# Fitting a nanobody to a bacterial ArsR-type protein

How can a binder grip a surface where charged side chains surround small nonpolar patches? Burying the patches releases water favorably, but burying a charge is costly unless it finds a partner. A largely helical site on a bacterial HTH ArsR-type domain-containing protein poses this problem, mixing glutamates and lysines with alanines and leucines.

Target sequence: MKKTASAFKAIGEPNRLKIVELLSSGEKCVCEIEAALDLPQNLVSHHLRVLREADLITVCCEAQWKHYSLNKKSINSLAKNLQNLTHKKCSNISPRKSCTL

Starting nanobody (VHH): EVQLVESGGGLVQPGGSLRLSCAASGRTNGPGFMGWYRQAPGKGRELVAGIIIRRDRTGYADSVKGRFTISRDNAKNTLYLQMNSLRPEDTAVYYCAFLKVYRSDDSVSADYYWGQGTLVTVSS

Predicted structure:
Amino acid sequence: MKKTASAFKAIGEPNRLKIVELLSSGEKCVCEIEAALDLPQNLVSHHLRVLREADLITVCCEAQWKHYSLNKKSINSLAKNLQNLTHKKCSNISPRKSCTL
Amino acid sequence: EVQLVESGGGLVQPGGSLRLSCAASGRTNGPGFMGWYRQAPGKGRELVAGIIIRRDRTGYADSVKGRFTISRDNAKNTLYLQMNSLRPEDTAVYYCAFLKVYRSDDSVSADYYWGQGTLVTVSS
Repeated sequence: MKKTASAFKAIGEPNRLKIVELLSSGEKCVCEIEAALDLPQNLVSHHLRVLREADLITVCCEAQWKHYSLNKKSINSLAKNLQNLTHKKCSNISPRKSCTL
Repeated sequence: EVQLVESGGGLVQPGGSLRLSCAASGRTNGPGFMGWYRQAPGKGRELVAGIIIRRDRTGYADSVKGRFTISRDNAKNTLYLQMNSLRPEDTAVYYCAFLKVYRSDDSVSADYYWGQGTLVTVSS
């Protein structure tokens, strides 16, 4: 629960969600992300740090540039956790006719 | 639509110089990123140098810092790469790229446009 809430908090910022959307088409370096968001590099670096600490993106330093990619496994797990809340059956049903909020 | 055409590649001796040009047709004066990428045989494509158009910021791979200079001529709609003190390890096909940015209140996307490449060979 604590990791799930931290991940939602990390994505729940407009610029960080845009970074996630941008990386859906492939890895990018910080300069490409900076160009796409039109933000100063220090702010882009802050957002990347928040996303990385929430395990939503990964960084690779194999090349001469830091490249950022989606952590698709972590993101898929987060989406599945959210979906599971809407797909659970009403197993503790009261004698009423329906499940309501 | 953006089309990119590279030129200026060729054979050069170690220590020599070349200037690559990338002529762009279409709109490249909006927000985005322009860069030179290279691909050596059997290797992946790597960013060599780039420029963030609206911030006029340039960046270089460590292996080319101090030897290569990226520049842009807005009037000619052309991107340049001046390559000095060339080494055999600089041998590759060099590609010009434009990352065109599309942005709205809640969304961002970007599309790469690529040239066909120009071969640079550095050898004795």

Structures and binding outcomes here all come from computation, with nothing measured. Numbering runs sequentially along each chain, without an antibody scheme. Mutated residues belong to the binder, and the partners they contact belong to the target. Each variant is built on and compared with the reference, the best design so far.

## Phe33Tyr/Arg57Asn/Arg103His/Asp106Lys

In the binder's CDR1 loop, Phe33 rests on target Cys31 and Glu32. Arg57 in CDR2 forms a salt bridge with Glu34 and a hydrogen bond with Gln41. In CDR3, Arg103 pairs with Asp38 and bonds to Ala36's backbone, while Asp106 grazes Lys18 and Glu21.

This variant is expected to be a much weaker binder, and no reliable complex emerges. Removing two salt bridges may contribute, though the four mutations cannot be separated.

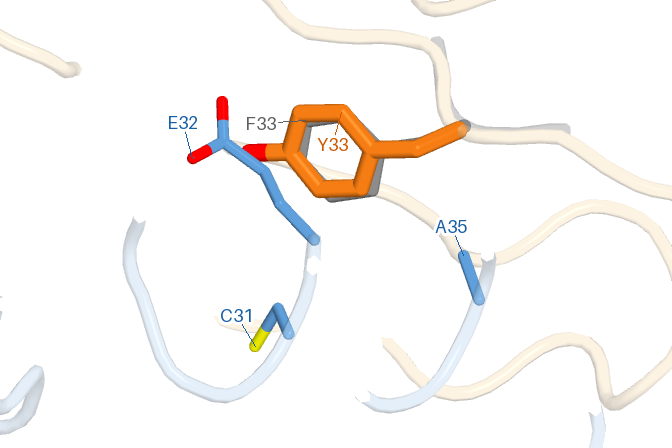
Phe33Tyr near target Cys31, Glu32 and Ala35, with the old side chain gray, the new one orange and target residues blue. These views use one predicted model apiece and draw its polar contacts as dashes; some don't hold up in repeat predictions, and the text doesn't count them.

## Pro31Ile/Asp106Glu/Val108Ile/Asp111Glu

Val108 in CDR3 lies against target Lys18 and Ala36, its backbone bonded to Glu21. Asp106 is peripheral, and Pro31 (CDR1) and Asp111 (CDR3) lack steady partners.

The prediction is a stronger binder, which becomes the reference. Ile108 keeps the backbone bond and adds packing against Glu21 and Leu22, while the other new residues touch little or nothing. Binder Arg103 gains a bond to Leu37's backbone, and Ser107 loses one to Glu21. Isoleucine's extra carbon plausibly fills the patch better, although it is not tested alone.

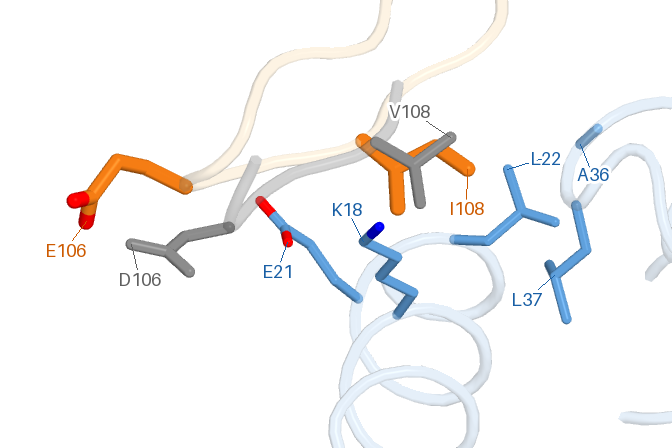
Val108Ile and Asp106Glu with target Lys18, Glu21, Leu22 and Ala36.

## Phe33Tyr/Arg55Val/Arg57Tyr

Phe33 covers target Cys31, Glu32 and Ala35. Arg55 in CDR2 engages Asp38, Leu39 and Pro40, and Arg57 holds Glu34 and Gln41.

Expected binding is far weaker. The nanobody docks differently, with Tyr33 on target Phe8 and Ile11, and Tyr57 on Thr4, Ala5 and Phe8. Without the two arginines, the original acidic site may lose its attraction.

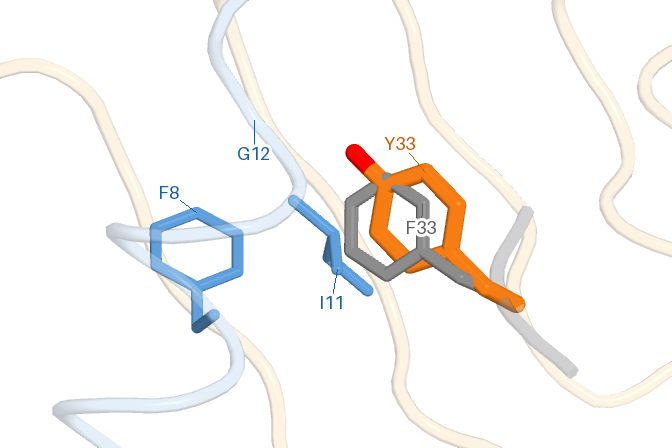
Phe33Tyr near target Phe8, Ile11 and Gly12, with the old binder laid onto the new pose.

## Leu99Met

Leu99 in CDR3 presses against target Glu32.

This single mutation yields what is expected to be a stronger binder, and it is carried forward. Met99 has the same partner, while binder Tyr112 gains packing on Lys28 and Arg57 loses its Gln41 bond. Unbranched, flexible methionine may settle more easily along the glutamate's carbons.

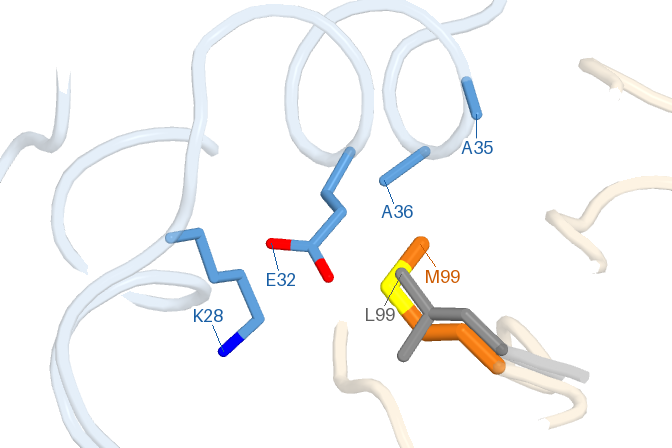
Leu99Met with target Lys28, Glu32, Ala35 and Ala36.

## Asp105Gly/Ile108Leu/Ser109Thr

In CDR3, Ile108 spans target Lys18, Glu21, Leu22 and Ala36. Asp105 brushes Lys18, and Ser109 brushes Leu22.

A weaker binder is predicted. Leu108 retains only Lys18, Gly105 and Thr109 have no steady partners, and binder Arg103 loses its bonds to the target backbone. Leucine's different branching or glycine's flexibility could unsettle the loop.

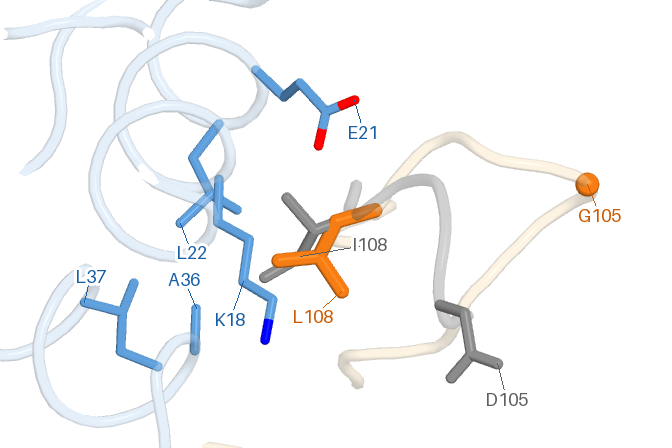
Ile108Leu and Asp105Gly with target Lys18, Glu21, Leu22 and Ala36.

## Phe33Leu/Arg103Asn/Asp105Glu

Phe33 sits on target Cys31, Glu32 and Ala35. Arg103 bonds to the backbone of Ala36 and Leu37 but lies near the likewise positive Lys18, which Asp105 skims.

The variant is expected to be a stronger binder and takes over as the reference. Asn103 hydrogen-bonds to Lys18 and Ala36's backbone, while Glu105 remains marginal. Leu33 keeps Cys31 and Ala35, and binder Leu47 and Ile52 now also reach Cys31. Relieved repulsion and closer packing are both plausible contributors.

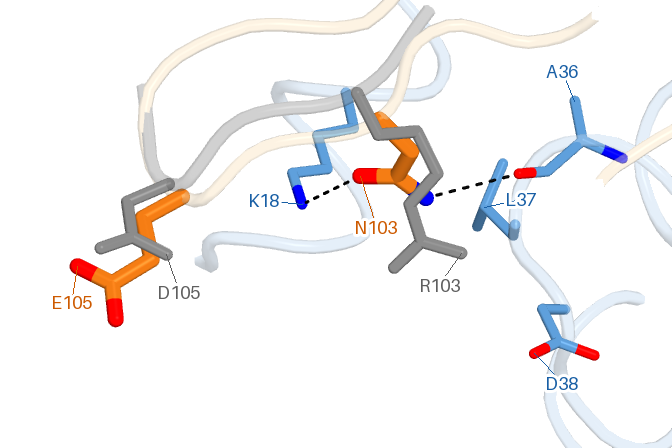
Arg103Asn and Asp105Glu with target Lys18, Ala36, Leu37 and Asp38.

## Met34Leu/Asp56Gly/Ser104Thr

Met34 (CDR1) and Asp56 (CDR2) have no steady target partners. Ser104 (CDR3) bonds to target Lys18 through its backbone.

Predicted binding is about unchanged, so the reference stays. Thr104 preserves the bond, and the other two positions remain unengaged. Binder Leu33 and Ile52 lose contact with Cys31 at no evident net cost.

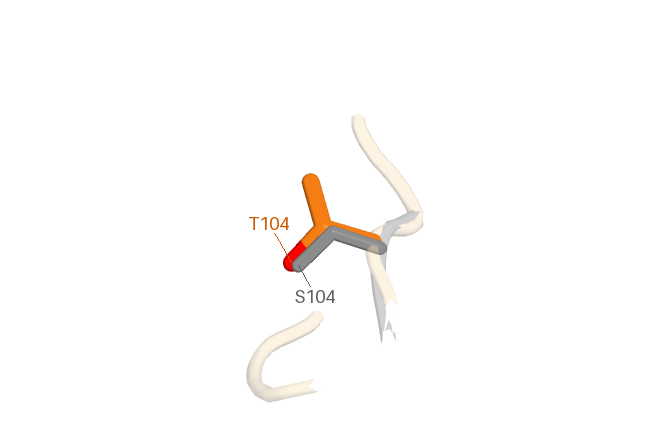
Ser104Thr, with no target residue close enough to draw.

## Arg55Leu/Ile108Leu/Tyr112Leu

Arg55 lies along target Leu39 and Pro40, and Ile108 covers the patch around Leu22. Tyr112 in CDR3 leans on Lys28 and hydrogen-bonds to Glu32.

Here a much weaker binder is expected. Leu55 merely grazes Asp38, and Leu112 has no steady partner. Leu108 stays well packed this time, so the loss may owe more to the other two positions.

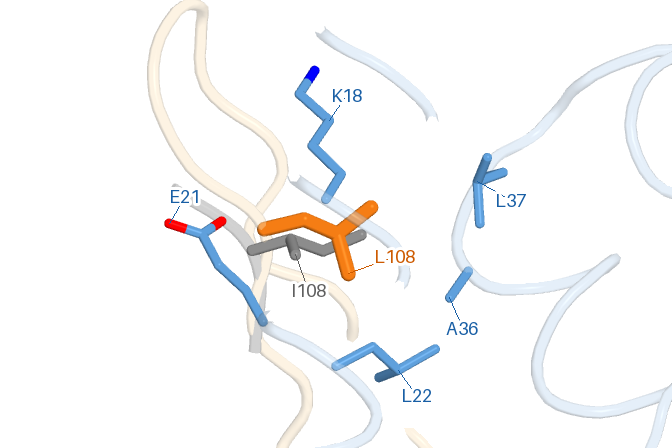
Ile108Leu with target Lys18, Glu21, Leu22, Ala36 and Leu37.

## Arg54Tyr/Asn103Gln/Ile108Asp

Arg54 in CDR2 forms a salt bridge with target Asp38. Asn103 links Lys18 and Ala36, next to the patch under Ile108.

Predicted binding falls sharply, with no dependable docking arrangement. Aspartate would put negative charge on nonpolar surface beside Glu21, a likely penalty on top of the lost salt bridge.

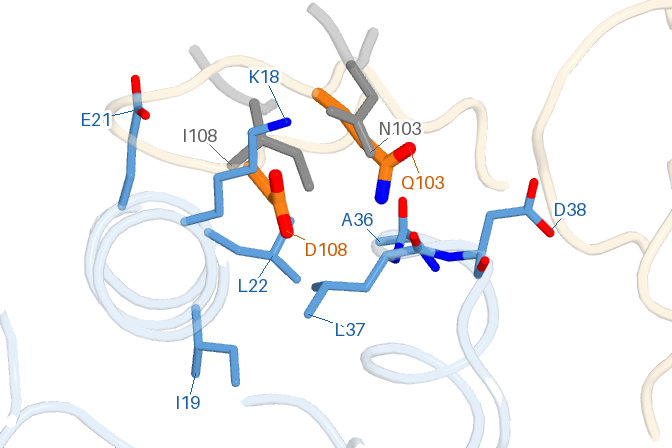
Ile108Asp and Asn103Gln laid onto the earlier pose, near target Lys18, Glu21, Leu22 and Ala36.

## Ile52Gln/Arg55Asn/Ile108Lys/Ala110Trp

Ile52 in CDR2 covers target Cys31, Glu34 and Ala35, and Arg55 meets Leu39 and Pro40. Ile108 occupies its patch, while Ala110 in CDR3 brushes Leu22 and Lys28.

The result is expected to be a far weaker binder. The pose shifts, and Trp110 takes the patch, leaving Lys108 only a backbone bond to Lys18. Gln52 and Asn55 contribute little or no contact. Refilling one patch apparently cannot offset the packing lost elsewhere.

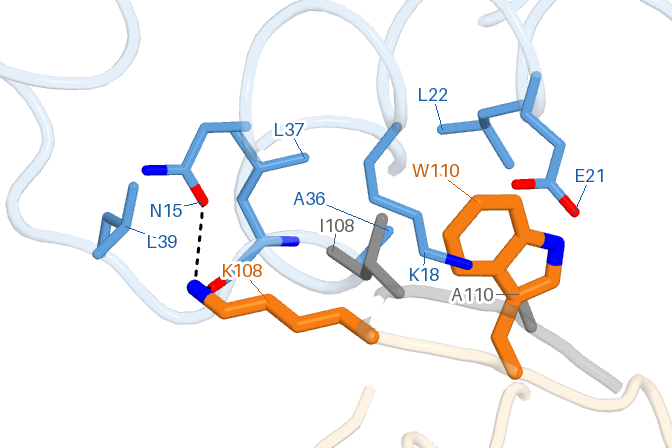
Ile108Lys and Ala110Trp near target Lys18, Glu21, Leu22 and Ala36, with the old binder laid onto the new pose.

## Ile31Ala/Gly32Arg/Ile108Gly/Tyr112Leu

In CDR1, Ile31 rests on target Ala36 and Gly32 skims Ala35. Ile108 covers the Leu22 patch, and Tyr112 holds Lys28 and Glu32.

Modelled binding weakens greatly. Arg32 reaches Ala35 and Ala36's backbone, but Ala31 and Leu112 disengage, Gly108 keeps only its backbone bond, and binder Asn103 loses both hydrogen bonds. Shrinking three packed side chains probably removes too much buried surface.

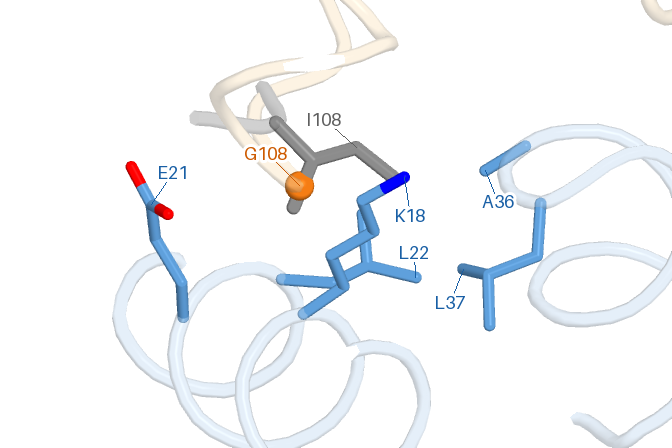
Ile108Gly with target Lys18, Glu21, Leu22 and Ala36.

## Leu33Asp/Ile52Leu/Arg55Tyr/Ser104Ala

Leu33 and Ile52 share target Cys31 and Ala35. Arg55 contacts Leu39 and Pro40, and Ser104's backbone bonds to Lys18.

This combination is expected to be a much weaker binder and produces no trustworthy complex. Asp33 is one suspect, since it would bury a negative charge near target Glu32 and Glu34.

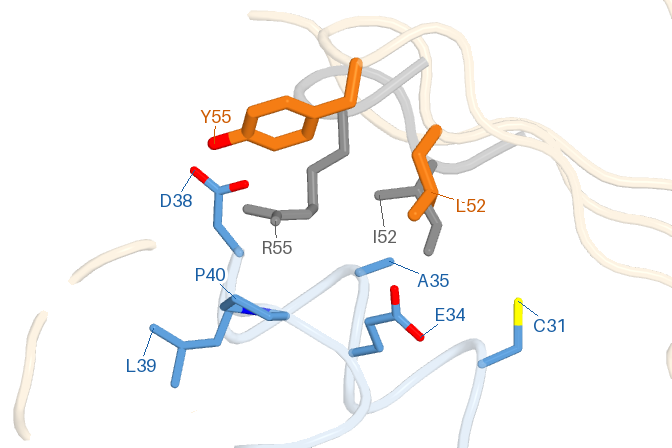
Ile52Leu and Arg55Tyr laid onto the earlier pose, near target Cys31, Glu34, Ala35 and Pro40.

## Ser104Thr

Ser104's backbone bond to target Lys18 is its only contact.

An equally strong binder, roughly, is expected, and the reference stands. Thr104 makes the same bond, which needs no side-chain atoms.

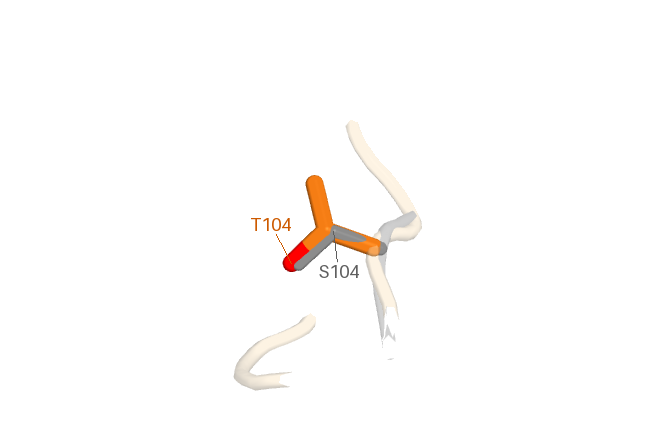
Ser104Thr, shown without target residues because none is near enough.

## Gly32Ile/Met99Val/Val101Tyr

Gly32 grazes target Ala35, Met99 lies on Glu32, and Val101 in CDR3 meets Ala36.

The prediction is a far weaker binder. Ile32 and Tyr101 both reach Ala35, with Tyr101 also on Ala36, but Val99 loses Glu32 and binder Leu33 loses both partners. Added bulk may prop the surfaces apart, while valine seems too short at 99.

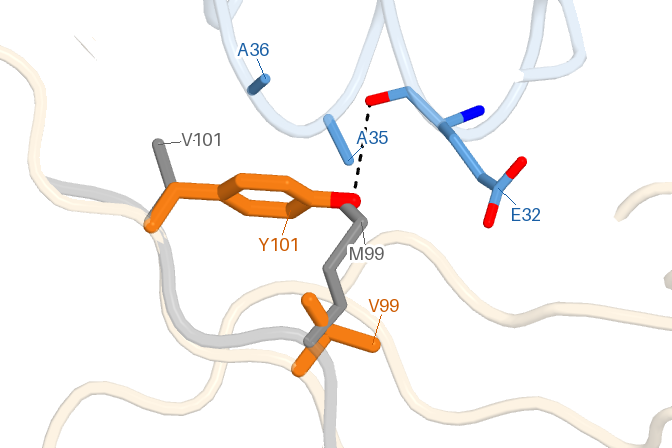
Val101Tyr and Met99Val with target Glu32, Ala35 and Ala36.

## Ser104Arg

Ser104 meets target Lys18 through its main chain.

Expected binding hardly moves, and the mutation is not kept. The bond survives even with a large, positive residue, suggesting that this side chain points toward solvent.

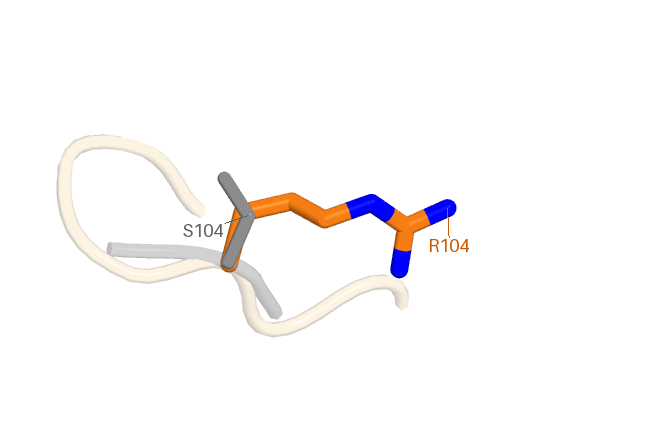
Ser104Arg, with no target residue within drawing distance.

## Tyr112Trp

Tyr112 lies against target Lys28 and hydrogen-bonds to Glu32.

The variant is expected to be a comparable binder, leaving the reference in place. Trp112 gives up both interactions and instead rests on Glu32. Its broad ring may compensate, so the hydroxyl appears dispensable.

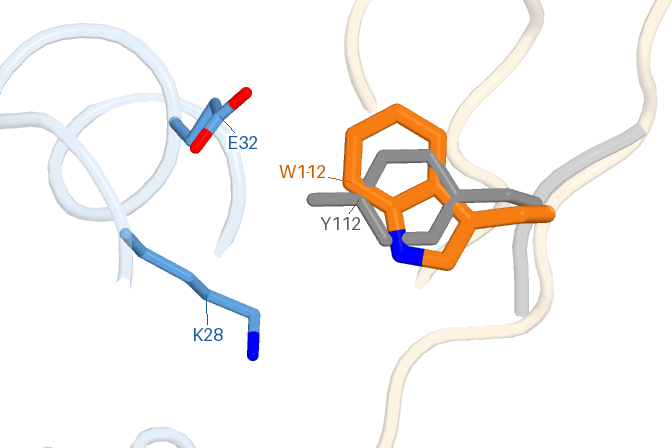
Tyr112Trp with target Lys28 and Glu32.

## Ile31Tyr/Ile108Arg/Tyr112Lys

Ile31 touches target Ala36, Ile108 covers the Leu22 patch, and Tyr112 engages Lys28 and Glu32.

A much weaker binder is predicted. Tyr31 only brushes Asp38. Arg108 bonds to Ala36's backbone but loses Leu22 and brings positive charge beside Lys18. Lys112 forms a salt bridge with Glu32, seemingly too little to repay the repulsion and lost packing.

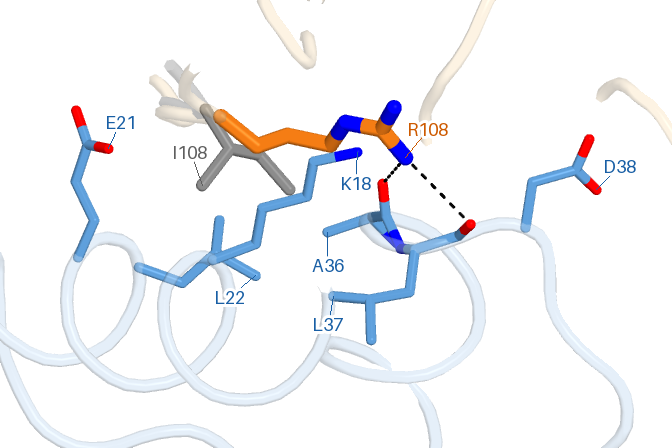
Ile108Arg with target Lys18, Glu21, Leu22 and Ala36.

## What this target wants from a binder

The best design is the Phe33Leu/Arg103Asn/Asp105Glu variant, which also carries Pro31Ile/Asp106Glu/Val108Ile/Asp111Glu and Leu99Met. It has a confidently modelled interface and is expected to be a much stronger binder than the starting nanobody.

Final sequence: EVQLVESGGGLVQPGGSLRLSCAASGRTNGIGLMGWYRQAPGKGRELVAGIIIRRDRTGYADSVKGRFTISRDNAKNTLYLQMNSLRPEDTAVYYCAFMKVYNSEESISAEYYWGQGTLVTVSS

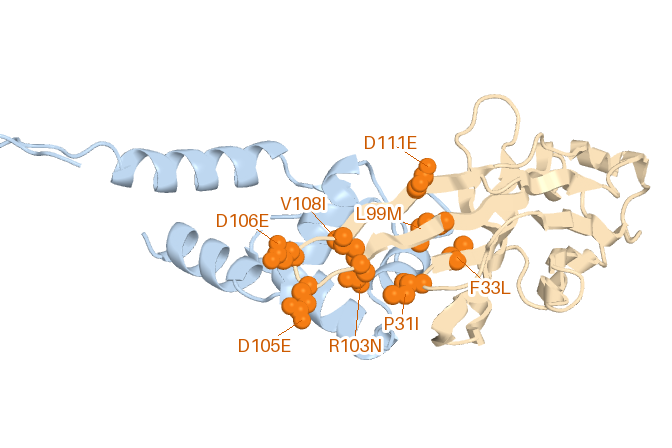
The final complex, with the target pale blue, the binder pale orange and side chains differing from the start as orange spheres.

The predictions favor moderately sized nonpolar side chains at the center: binder Leu33 and Ile52 over target Cys31 and Ala35, Ile31 and Val101 on Ala36, and Ile108 across Lys18, Glu21, Leu22 and Ala36. Methionine at 99, against target Glu32, is the one improvement isolated by a single mutation.

Around this core, they favor neutral, polar Asn103 beside target Lys18, an aromatic ring at 112, and arginines at 54, 55 and 57 along the stretch from target Glu34 to Gln41. Position 104 works through its backbone and tolerates varied side chains. Binder framework residues, never mutated here, also contribute: Tyr37 meets target Glu32, and Glu46, Leu47, Ala61 and Ser63 hold Gln64 and Trp65.

The predictions disfavor charge at 33 or 108, glycine at 108, leucine at 112, added bulk at 32 and 101, and removal of the CDR2 arginines. Each of these warnings comes from combined mutations, so the share of any one position remains uncertain.